# Nanobody variants against a Planctomycetota thymidylate kinase

Target, thymidylate kinase from Planctomycetota bacterium: MAQFIVIEGIDGAGTSTQARRLAEALRDAGREVRETFEPTDGPVGLLIRSMLRKTEPPLPDPKAAKRLFARLFAADRHHHLHKPDDGVLSCLAANRDVVAARYVLSSLAYEGDDAIEQAFVLAQNAEFPTPDLTVYLDCPVSLALDRIRARGQTVELFENEAKLARVRAGYERALSGYPGVVLRLDAARAPEELTQDILSQIAR

Starting nanobody, numbered sequentially along its chain: QVQLQESGGGLVQAGGSLRLSCAASGSISGRQIYTWYRQAPGKQREWVATMNSEGETQYASSVEGRFTLSRDNAKNTVYLQMNSLKPEDTAVYYCNLVTWKGPYWGQGTQVTVSS

Here is the predicted structure of the unmutated complex.
Amino acid sequence: MAQFIVIEGIDGAGTSTQARRLAEALRDAGREVRETFEPTDGPVGLLIRSMLRKTEPPLPDPKAAKRLFARLFAADRHHHLHKPDDGVLSCLAANRDVVAARYVLSSLAYEGDDAIEQAFVLAQNAEFPTPDLTVYLDCPVSLALDRIRARGQTVELFENEAKLARVRAGYERALSGYPGVVLRLDAARAPEELTQDILSQIAR
Amino acid sequence: QVQLQESGGGLVQAGGSLRLSCAASGSISGRQIYTWYRQAPGKQREWVATMNSEGETQYASSVEGRFTLSRDNAKNTVYLQMNSLKPEDTAVYYCNLVTWKGPYWGQGTQVTVSS
Repeated sequence: MAQFIVIEGIDGAGTSTQARRLAEALRDAGREVRETFEPTDGPVGLLIRSMLRKTEPPLPDPKAAKRLFARLFAADRHHHLHKPDDGVLSCLAANRDVVAARYVLSSLAYEGDDAIEQAFVLAQNAEFPTPDLTVYLDCPVSLALDRIRARGQTVELFENEAKLARVRAGYERALSGYPGVVLRLDAARAPEELTQDILSQIAR
Repeated sequence: QVQLQESGGGLVQAGGSLRLSCAASGSISGRQIYTWYRQAPGKQREWVATMNSEGETQYASSVEGRFTLSRDNAKNTVYLQMNSLKPEDTAVYYCNLVTWKGPYWGQGTQVTVSS
């Protein structure tokens, strides 16, 4: 059976790297695999990225702006799941594994700051399928910052550190009571070891 | 599937109290976020109070200090204790439960506060 596998973690945790490594390893094992990510390169995903590149929020009320993003990420996810040919559901139906960097847990971690916003985000995403496996890359904030800087990105240290810490706490809340299968890995370990642990979990 | 049943509404004089109940039946597991909303005739639905799985609560400013959420996990029931009721609290009160499987809504219970 084709598997839907999602890699989650804060920025700098290595989600894109592990998605790529896992997809390559599955292909080397003879599988058909679609490597993908959210926000996507689709029309909604491009709109999200366009908004995130701006220094000003899309709306003056911060709560309204976060809800706009929560709705946009859910819309991008809906399109990603349902688009023909290379959408997640089409791939799975064609017996192709899907490895995605980020999915519903990202929306809870980034947008679910308090109880009412958690309810809002969950309701926006409630009908979407649960992955067969979610890999959570648990990354300390200091390591994530070091990795972001090594990519040559400019970082406003205080703001980005506080944001990474808030999102990391958001992941812990989102994982609590999550009904899907989760493999939690220490992101400080060598990338090769992480990929091997994921493969061992899938082989079971 | 999950079903929600509200109860405890009714007619009460200003300054009085009511306790609303939202009982959930069916298969419920994992994250459970209960929210009360209310809707007065001719007005938009208004958020009242929310309790997440960790027991953290959040209230609208119009009810904070007067309304209290609590729950009984053994009964899968959330309570909204409403004290110092005012005529402007008159509305149909709706219970909403959000889980990983979806949002669920009750049919509502009428609260009427007379002056």

Computed structures and predicted binding, rather than measurements, lie behind every contact and outcome described here.

## 1. N52F/V98W

Variant N52F/V98W had lower predicted target affinity than the starting design. In CDR2, Asn52 had packed on target Ala115 and hydrogen-bonded to Gln118, while Val98 in CDR3 had rested against target Leu122 and Ala123. The variant could not be placed reliably. Losing the amide or crowding the target helix with aromatic rings may have been responsible, and both edits were dropped.

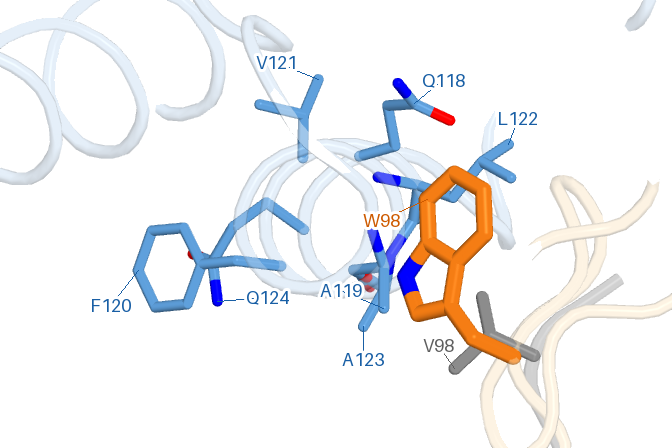
V98W near target Ala119, Leu122 and Ala123, laid onto the earlier design's pose, with the old side chain gray, the new one orange and target residues blue. These views use one predicted model apiece and draw its polar contacts as dashes; a bond that most other predictions lack is treated as absent in the text.

## 2. R31I/P103G

The call for R31I/P103G was that predicted binding went up. Arg31 in CDR1 had packed on target Leu122 and hydrogen-bonded to the backbone of Arg173 and Ser176. Pro103 in CDR3 had grazed target Ala126. Neither replacement made a steady contact, so any benefit was probably indirect: Gln32 now reached target Leu122, Ile33 reached Ala115 and Glu54 reached Arg173, although Thr50 lost Ile116. Both edits were carried forward.

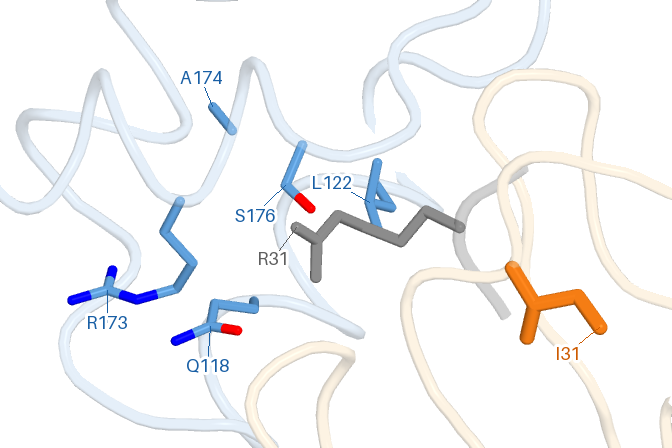
R31I with target Leu122, Arg173 and Ser176.

## 3. E54Q/G55E/V98L/W100M

With E54Q/G55E/V98L/W100M made, recognition of the target was predicted to improve. In CDR2, Gln54 kept target Arg173 and added Ser176, while position 55 stayed off the interface. Leu98 added target Ala119 to Leu122. Met100 in CDR3 retained target Val104, Leu108, Leu122 and Tyr178 but gave up tryptophan's contacts with Leu105, Ala174 and Pro179.

The unedited Ser53 gained packing and hydrogen bonds with target Ser176. A slimmer, flexible side chain at 100 may have let the loops settle closer, though no edit could be credited alone. All four were kept.

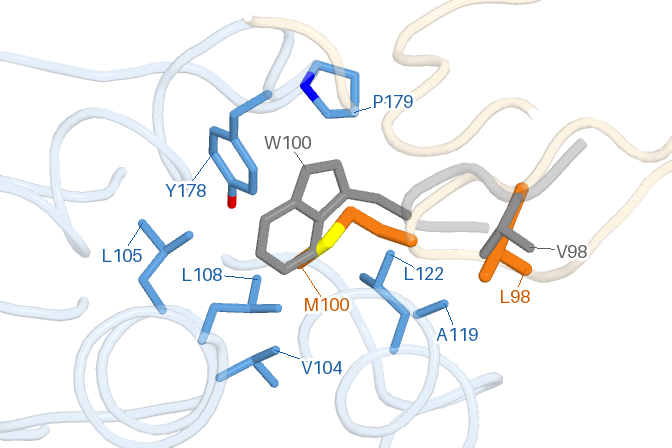
W100M and V98L with target Val104, Leu108, Ala119, Leu122 and Tyr178.

## 4. Q54L/L98I

Q54L/L98I was likely an improvement in predicted binding. The partners did not change: target Arg173 and Ser176 for position 54, and Ala119 and Leu122 for position 98. Leucine may suit the nonpolar stem of the arginine, and isoleucine may fit the helix more snugly, but the contacts alone did not explain the gain. This became the best design so far.

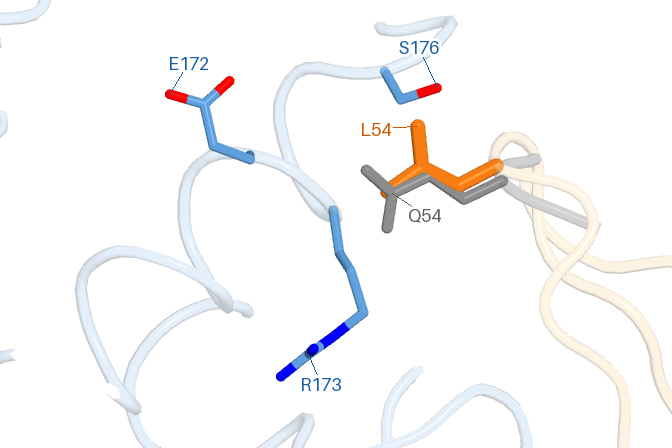
Q54L with target Glu172, Arg173 and Ser176.

## 5. Q58F/K101Y

The Q58F/K101Y variant probably bound far worse, going by the prediction. Gln58 in CDR2 had packed on target Asp114 and Ile116 and hydrogen-bonded to Asp114 and the backbone of Ala115 and Ile116. Lys101 in CDR3 had only brushed the target's Phe128–Thr130 loop. No dependable binding position emerged. Phenylalanine's side chain cannot make those hydrogen bonds, so Q58F was the likelier cause. Neither edit was kept.

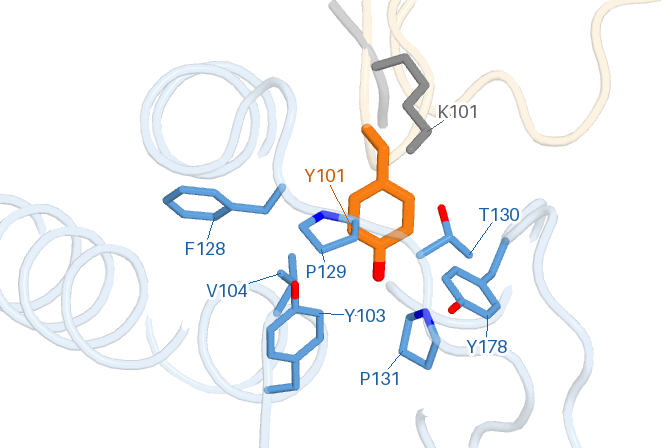
K101Y with target Phe128, Pro129 and Thr130.

## 6. T50I/T57A

Variant T50I/T57A had higher predicted affinity than the best design so far. Thr50 in CDR2 had packed only on target Ala115, whereas Ile50 also reached Ile116. Replacing a hydroxyl with hydrocarbon plausibly suited these nonpolar partners. Position 57 had no steady contact before or after, though an indirect contribution remained possible. Both edits were carried forward.

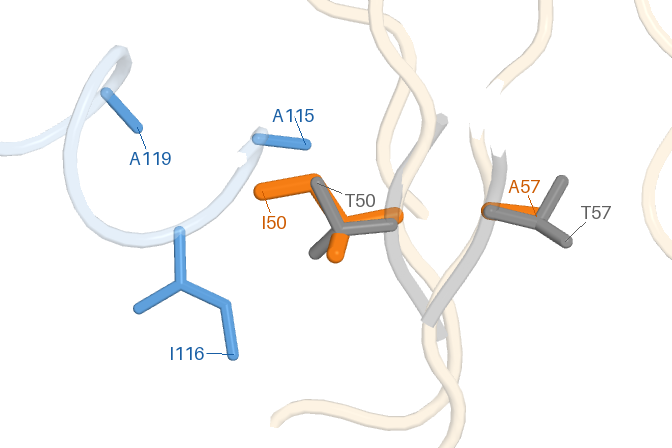
T50I and T57A with target Ala115, Ile116 and Ala119.

## 7. S29R/I50L/N52P/S53G

For S29R/I50L/N52P/S53G, the call was that predicted binding fell sharply. Ser29 in CDR1 had only skimmed target Pro179, but the other positions were well engaged: Ile50 with target Ala115 and Ile116, Asn52 with Gln118, and Ser53 with Ser176. The variant's placement was uncertain. Proline and glycine removed hydrogen-bonding side chains and may also have reshaped CDR2. The edits were discarded.

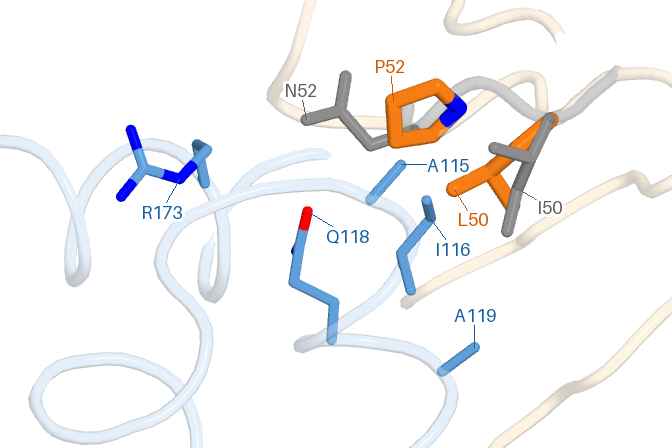
I50L and N52P near target Ala115, Ile116 and Gln118, laid onto the earlier design's pose.

## 8. M51I/Q58H

With M51I/Q58H, recognition was predicted to deteriorate greatly. Met51 in CDR2 had made only marginal contact with target Ala115, while Gln58 had held Asp114 through Ile116. No convincing complex was obtained. Histidine can hydrogen-bond, but its ring may not reproduce the reach and geometry of glutamine's amide. The edits were not adopted.

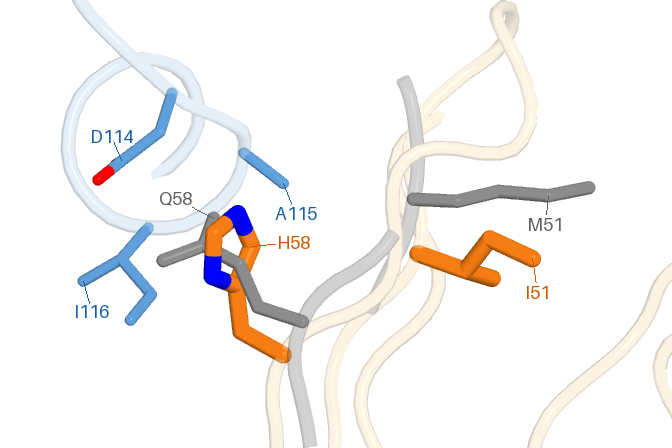
Q58H and M51I with target Asp114, Ala115 and Ile116.

## 9. G30E/I98F

G30E/I98F was likely a major setback for predicted binding. Glu30 in CDR1 packed on target Pro179, which glycine had only grazed, and Phe98 added target Ala123 to Leu122. However, Gln32 lost its hydrogen bond to the backbone of target Ser176, and Met100 lost Val104. The larger side chains may have displaced more useful contacts than they added. Both were dropped.

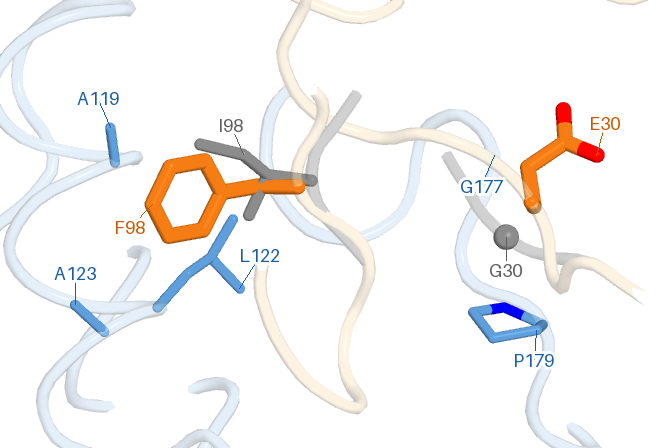
I98F and G30E with target Leu122, Ala123 and Pro179.

## 10. I33L/I50Y/N52G/S53I

The I33L/I50Y/N52G/S53I variant was predicted to bind far worse. Ile33 in CDR1 had packed on target Ala115, Gln118 and Ala119, and Ile50 on Ala115 and Ile116. With no trustworthy pose, the new contacts were unknown. Tyrosine may have been too large at 50, and the edits at 52 and 53 removed the groups suited to bonding with target Gln118 and Ser176. None was kept.

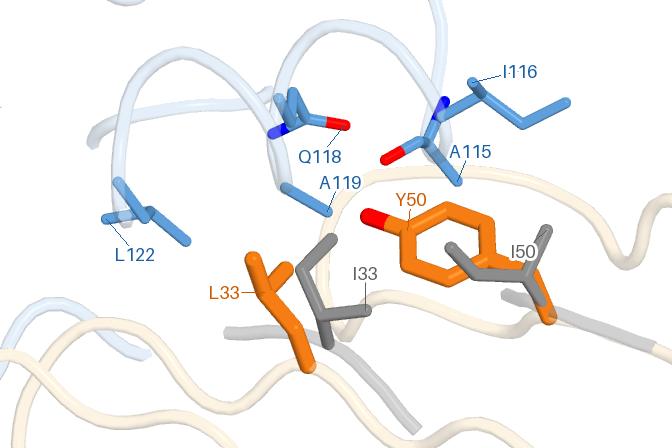
I50Y and I33L near target Ala115, Ile116, Gln118 and Ala119, laid onto the earlier design's pose.

## 11. E56R/I98T

Variant E56R/I98T had lower predicted affinity than the best design so far. Glu56 in CDR2 had lightly touched target Ala115 and Arg173, while Arg56 grazed only Ala115. Thr98 still packed on target Leu122. Charge repulsion from target Arg173, or a polar hydroxyl against the leucine, could account for the decline. The edits were set aside.

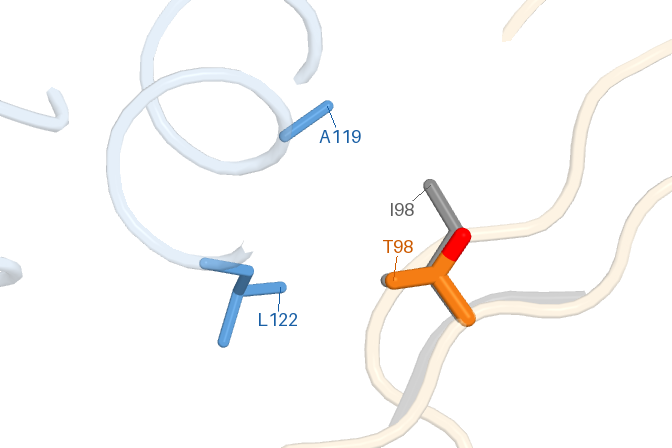
I98T with target Ala119 and Leu122.

## 12. I33A/M51F

The call on I33A/M51F was that predicted binding went far down. Alanine removed most of the side chain that had covered target Ala115, Gln118 and Ala119. Phenylalanine added bulk where Met51 had scarcely met the target, possibly disturbing the nanobody itself. The complex could not be modelled with confidence, and both edits were dropped.

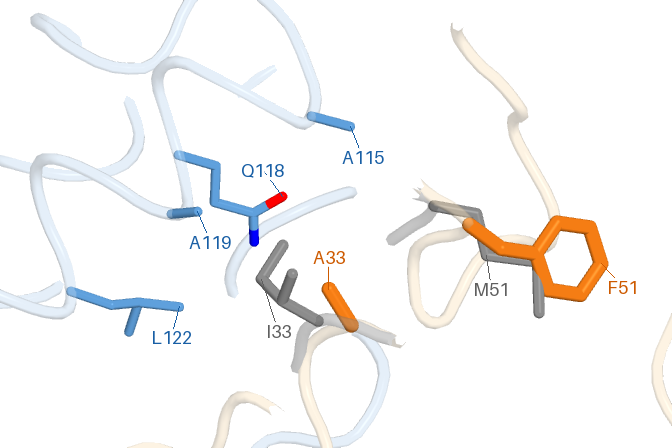
I33A and M51F with target Ala115, Gln118 and Ala119.

## 13. G30S/N52S/L54V/T99K

Once G30S/N52S/L54V/T99K was made, predicted recognition deteriorated severely. Gly30 had been at the fringe of target Gly177 and Pro179, and Thr99 in CDR3 at the fringe of Leu122. Asn52 had bonded to target Gln118, and Leu54 had packed on Arg173 and Ser176. The shorter serine and valine may have failed to reach these partners, but no reliable pose was available to check. The best design so far stood.

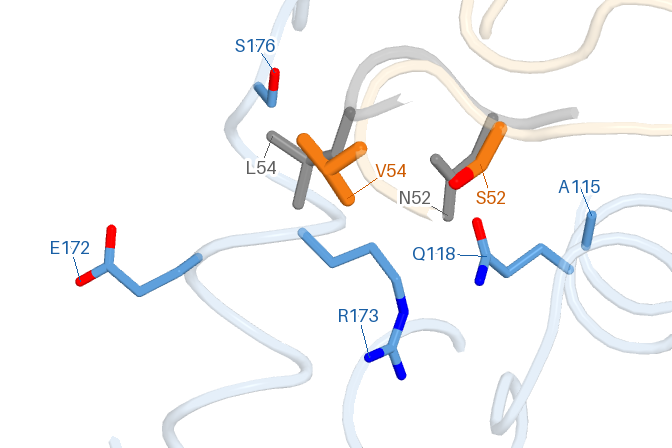
L54V and N52S with target Gln118, Arg173 and Ser176.

## 14. I50T/G103V

I50T/G103V was likely a large setback in modelled binding. Thr50 still touched target Ala115 and Ile116, and Val103 reached Ala123 where glycine had made no steady contact. CDR1 appeared to shift: Ile31 gained a backbone hydrogen bond with target Gly177 and Ile33 gained Leu122, but Gln32 lost Leu122 and its bonds to the Ser176 and Gly177 backbone. That exchange, or the more polar residue at 50, may have been costly. Neither edit was retained.

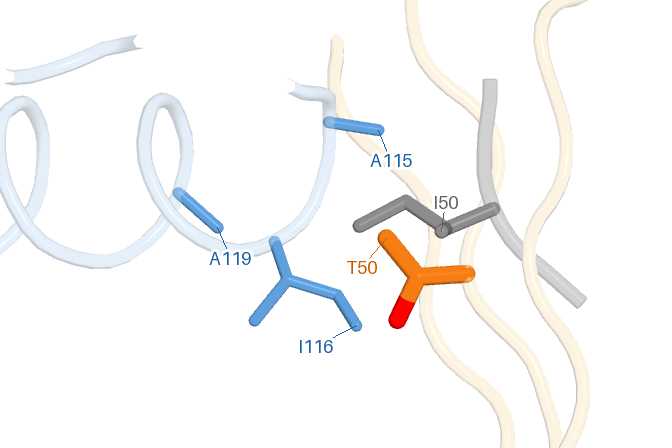
I50T with target Ala115, Ile116 and Ala119.

## 15. I50L/S53G

The I50L/S53G variant probably bound far worse, as modelled. Like variant 7, it had no well-defined placement, so this pair sufficed without the edits at 29 and 52. Leucine's different branching may have fitted target Ala115 and Ile116 poorly, or the loss of Ser53's hydroxyl may have released Ser176. Both edits were discarded.

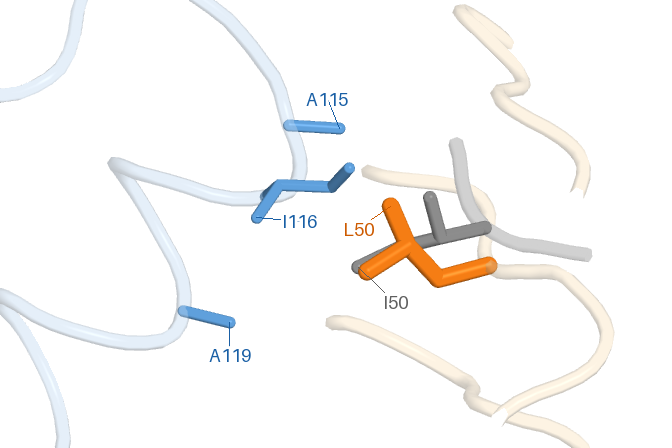
I50L with target Ala115, Ile116 and Ala119.

## 16. I33T/Q58K

Variant I33T/Q58K had much lower predicted affinity than the best design so far. Threonine put a hydroxyl where Ile33 had packed on the target helix. Lysine might have paired with target Asp114, but unlike Gln58 its side chain cannot accept hydrogen bonds from the neighboring backbone. The binding position was unresolved, and the edits were dropped.

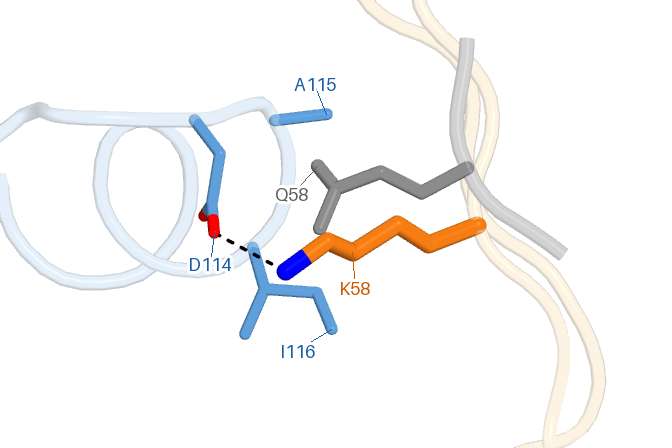
Q58K with target Asp114, Ala115 and Ile116.

## 17. G30R/I31L/I33L/K101R

For G30R/I31L/I33L/K101R, predicted binding was sharply down. Arg30 packed on target Gly177 and bonded to the Tyr178 backbone, while Leu31, like isoleucine, only grazed Gly177. Leu33 kept its partners and added target Leu122, and Glu56 gained a salt bridge with Arg173.

Against these gains, Arg101 lost lysine's hydrogen bond to the target Phe128 backbone, Gln32 lost its bond to Ser176, and Met100 lost Leu108. The new contacts apparently did not compensate, and the edits were not kept.

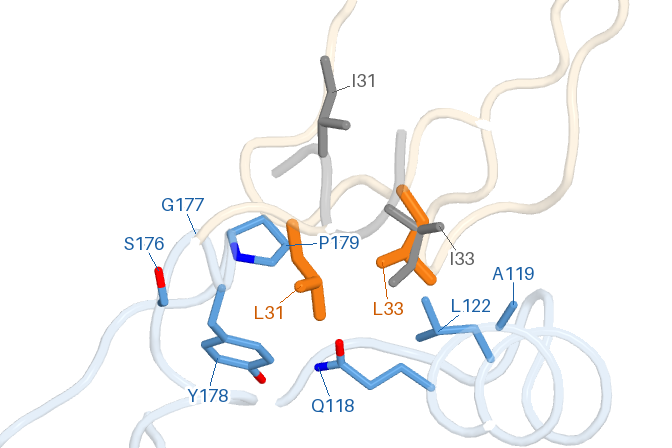
I33L and I31L with target Gln118, Ala119, Leu122 and Gly177.

## The best design

Variant 6 was the best overall, with a confidently modelled interface and far better predicted binding than the start. It carried R31I/T50I/E54L/G55E/T57A/V98I/W100M/P103G.

Final sequence: QVQLQESGGGLVQAGGSLRLSCAASGSISGIQIYTWYRQAPGKQREWVAIMNSLEEAQYASSVEGRFTLSRDNAKNTVYLQMNSLKPEDTAVYYCNLITMKGGYWGQGTQVTVSS

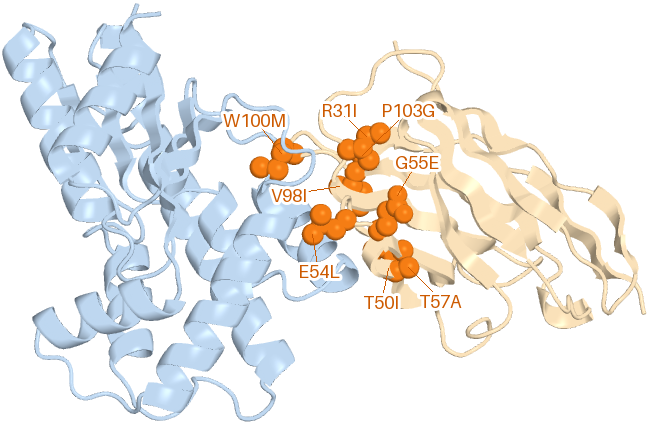
The final complex, with the target pale blue, the binder pale orange and side chains that differ from the start as orange spheres.

## What this target wants

The predictions favored medium-sized nonpolar side chains along the target's Ala115–Leu122 helix. Binder Ile33 covered Ala115, Gln118 and Ala119, Ile50 covered Ala115 and Ile116, and Ile98 met Leu122, with framework Trp47 also on Ile116. Met100 lay against target Val104, Leu108, Leu122, Tyr178 and Pro179, and Leu54 against Arg173 and Ser176.

They also favored keeping the surrounding polar contacts: binder Gln58 to target Asp114 and the adjacent backbone, Asn52 to Gln118, Ser53 to Ser176, Gln32 to the Ser176 and Gly177 backbone, and Lys101 to the Phe128 backbone. Every variant that replaced Asn52, Ser53 or Gln58 lacked a reliable pose.

Besides those replacements, the predictions argued against aromatic residues or threonine at 50 and 98, replacing Ile33, and enlarging Gly30. Extra contacts did not pay in variants where Gln32 lost its hold on target Ser176. Because every variant combined edits, these preferences are inferences, and the separate contribution of each edit remains untested.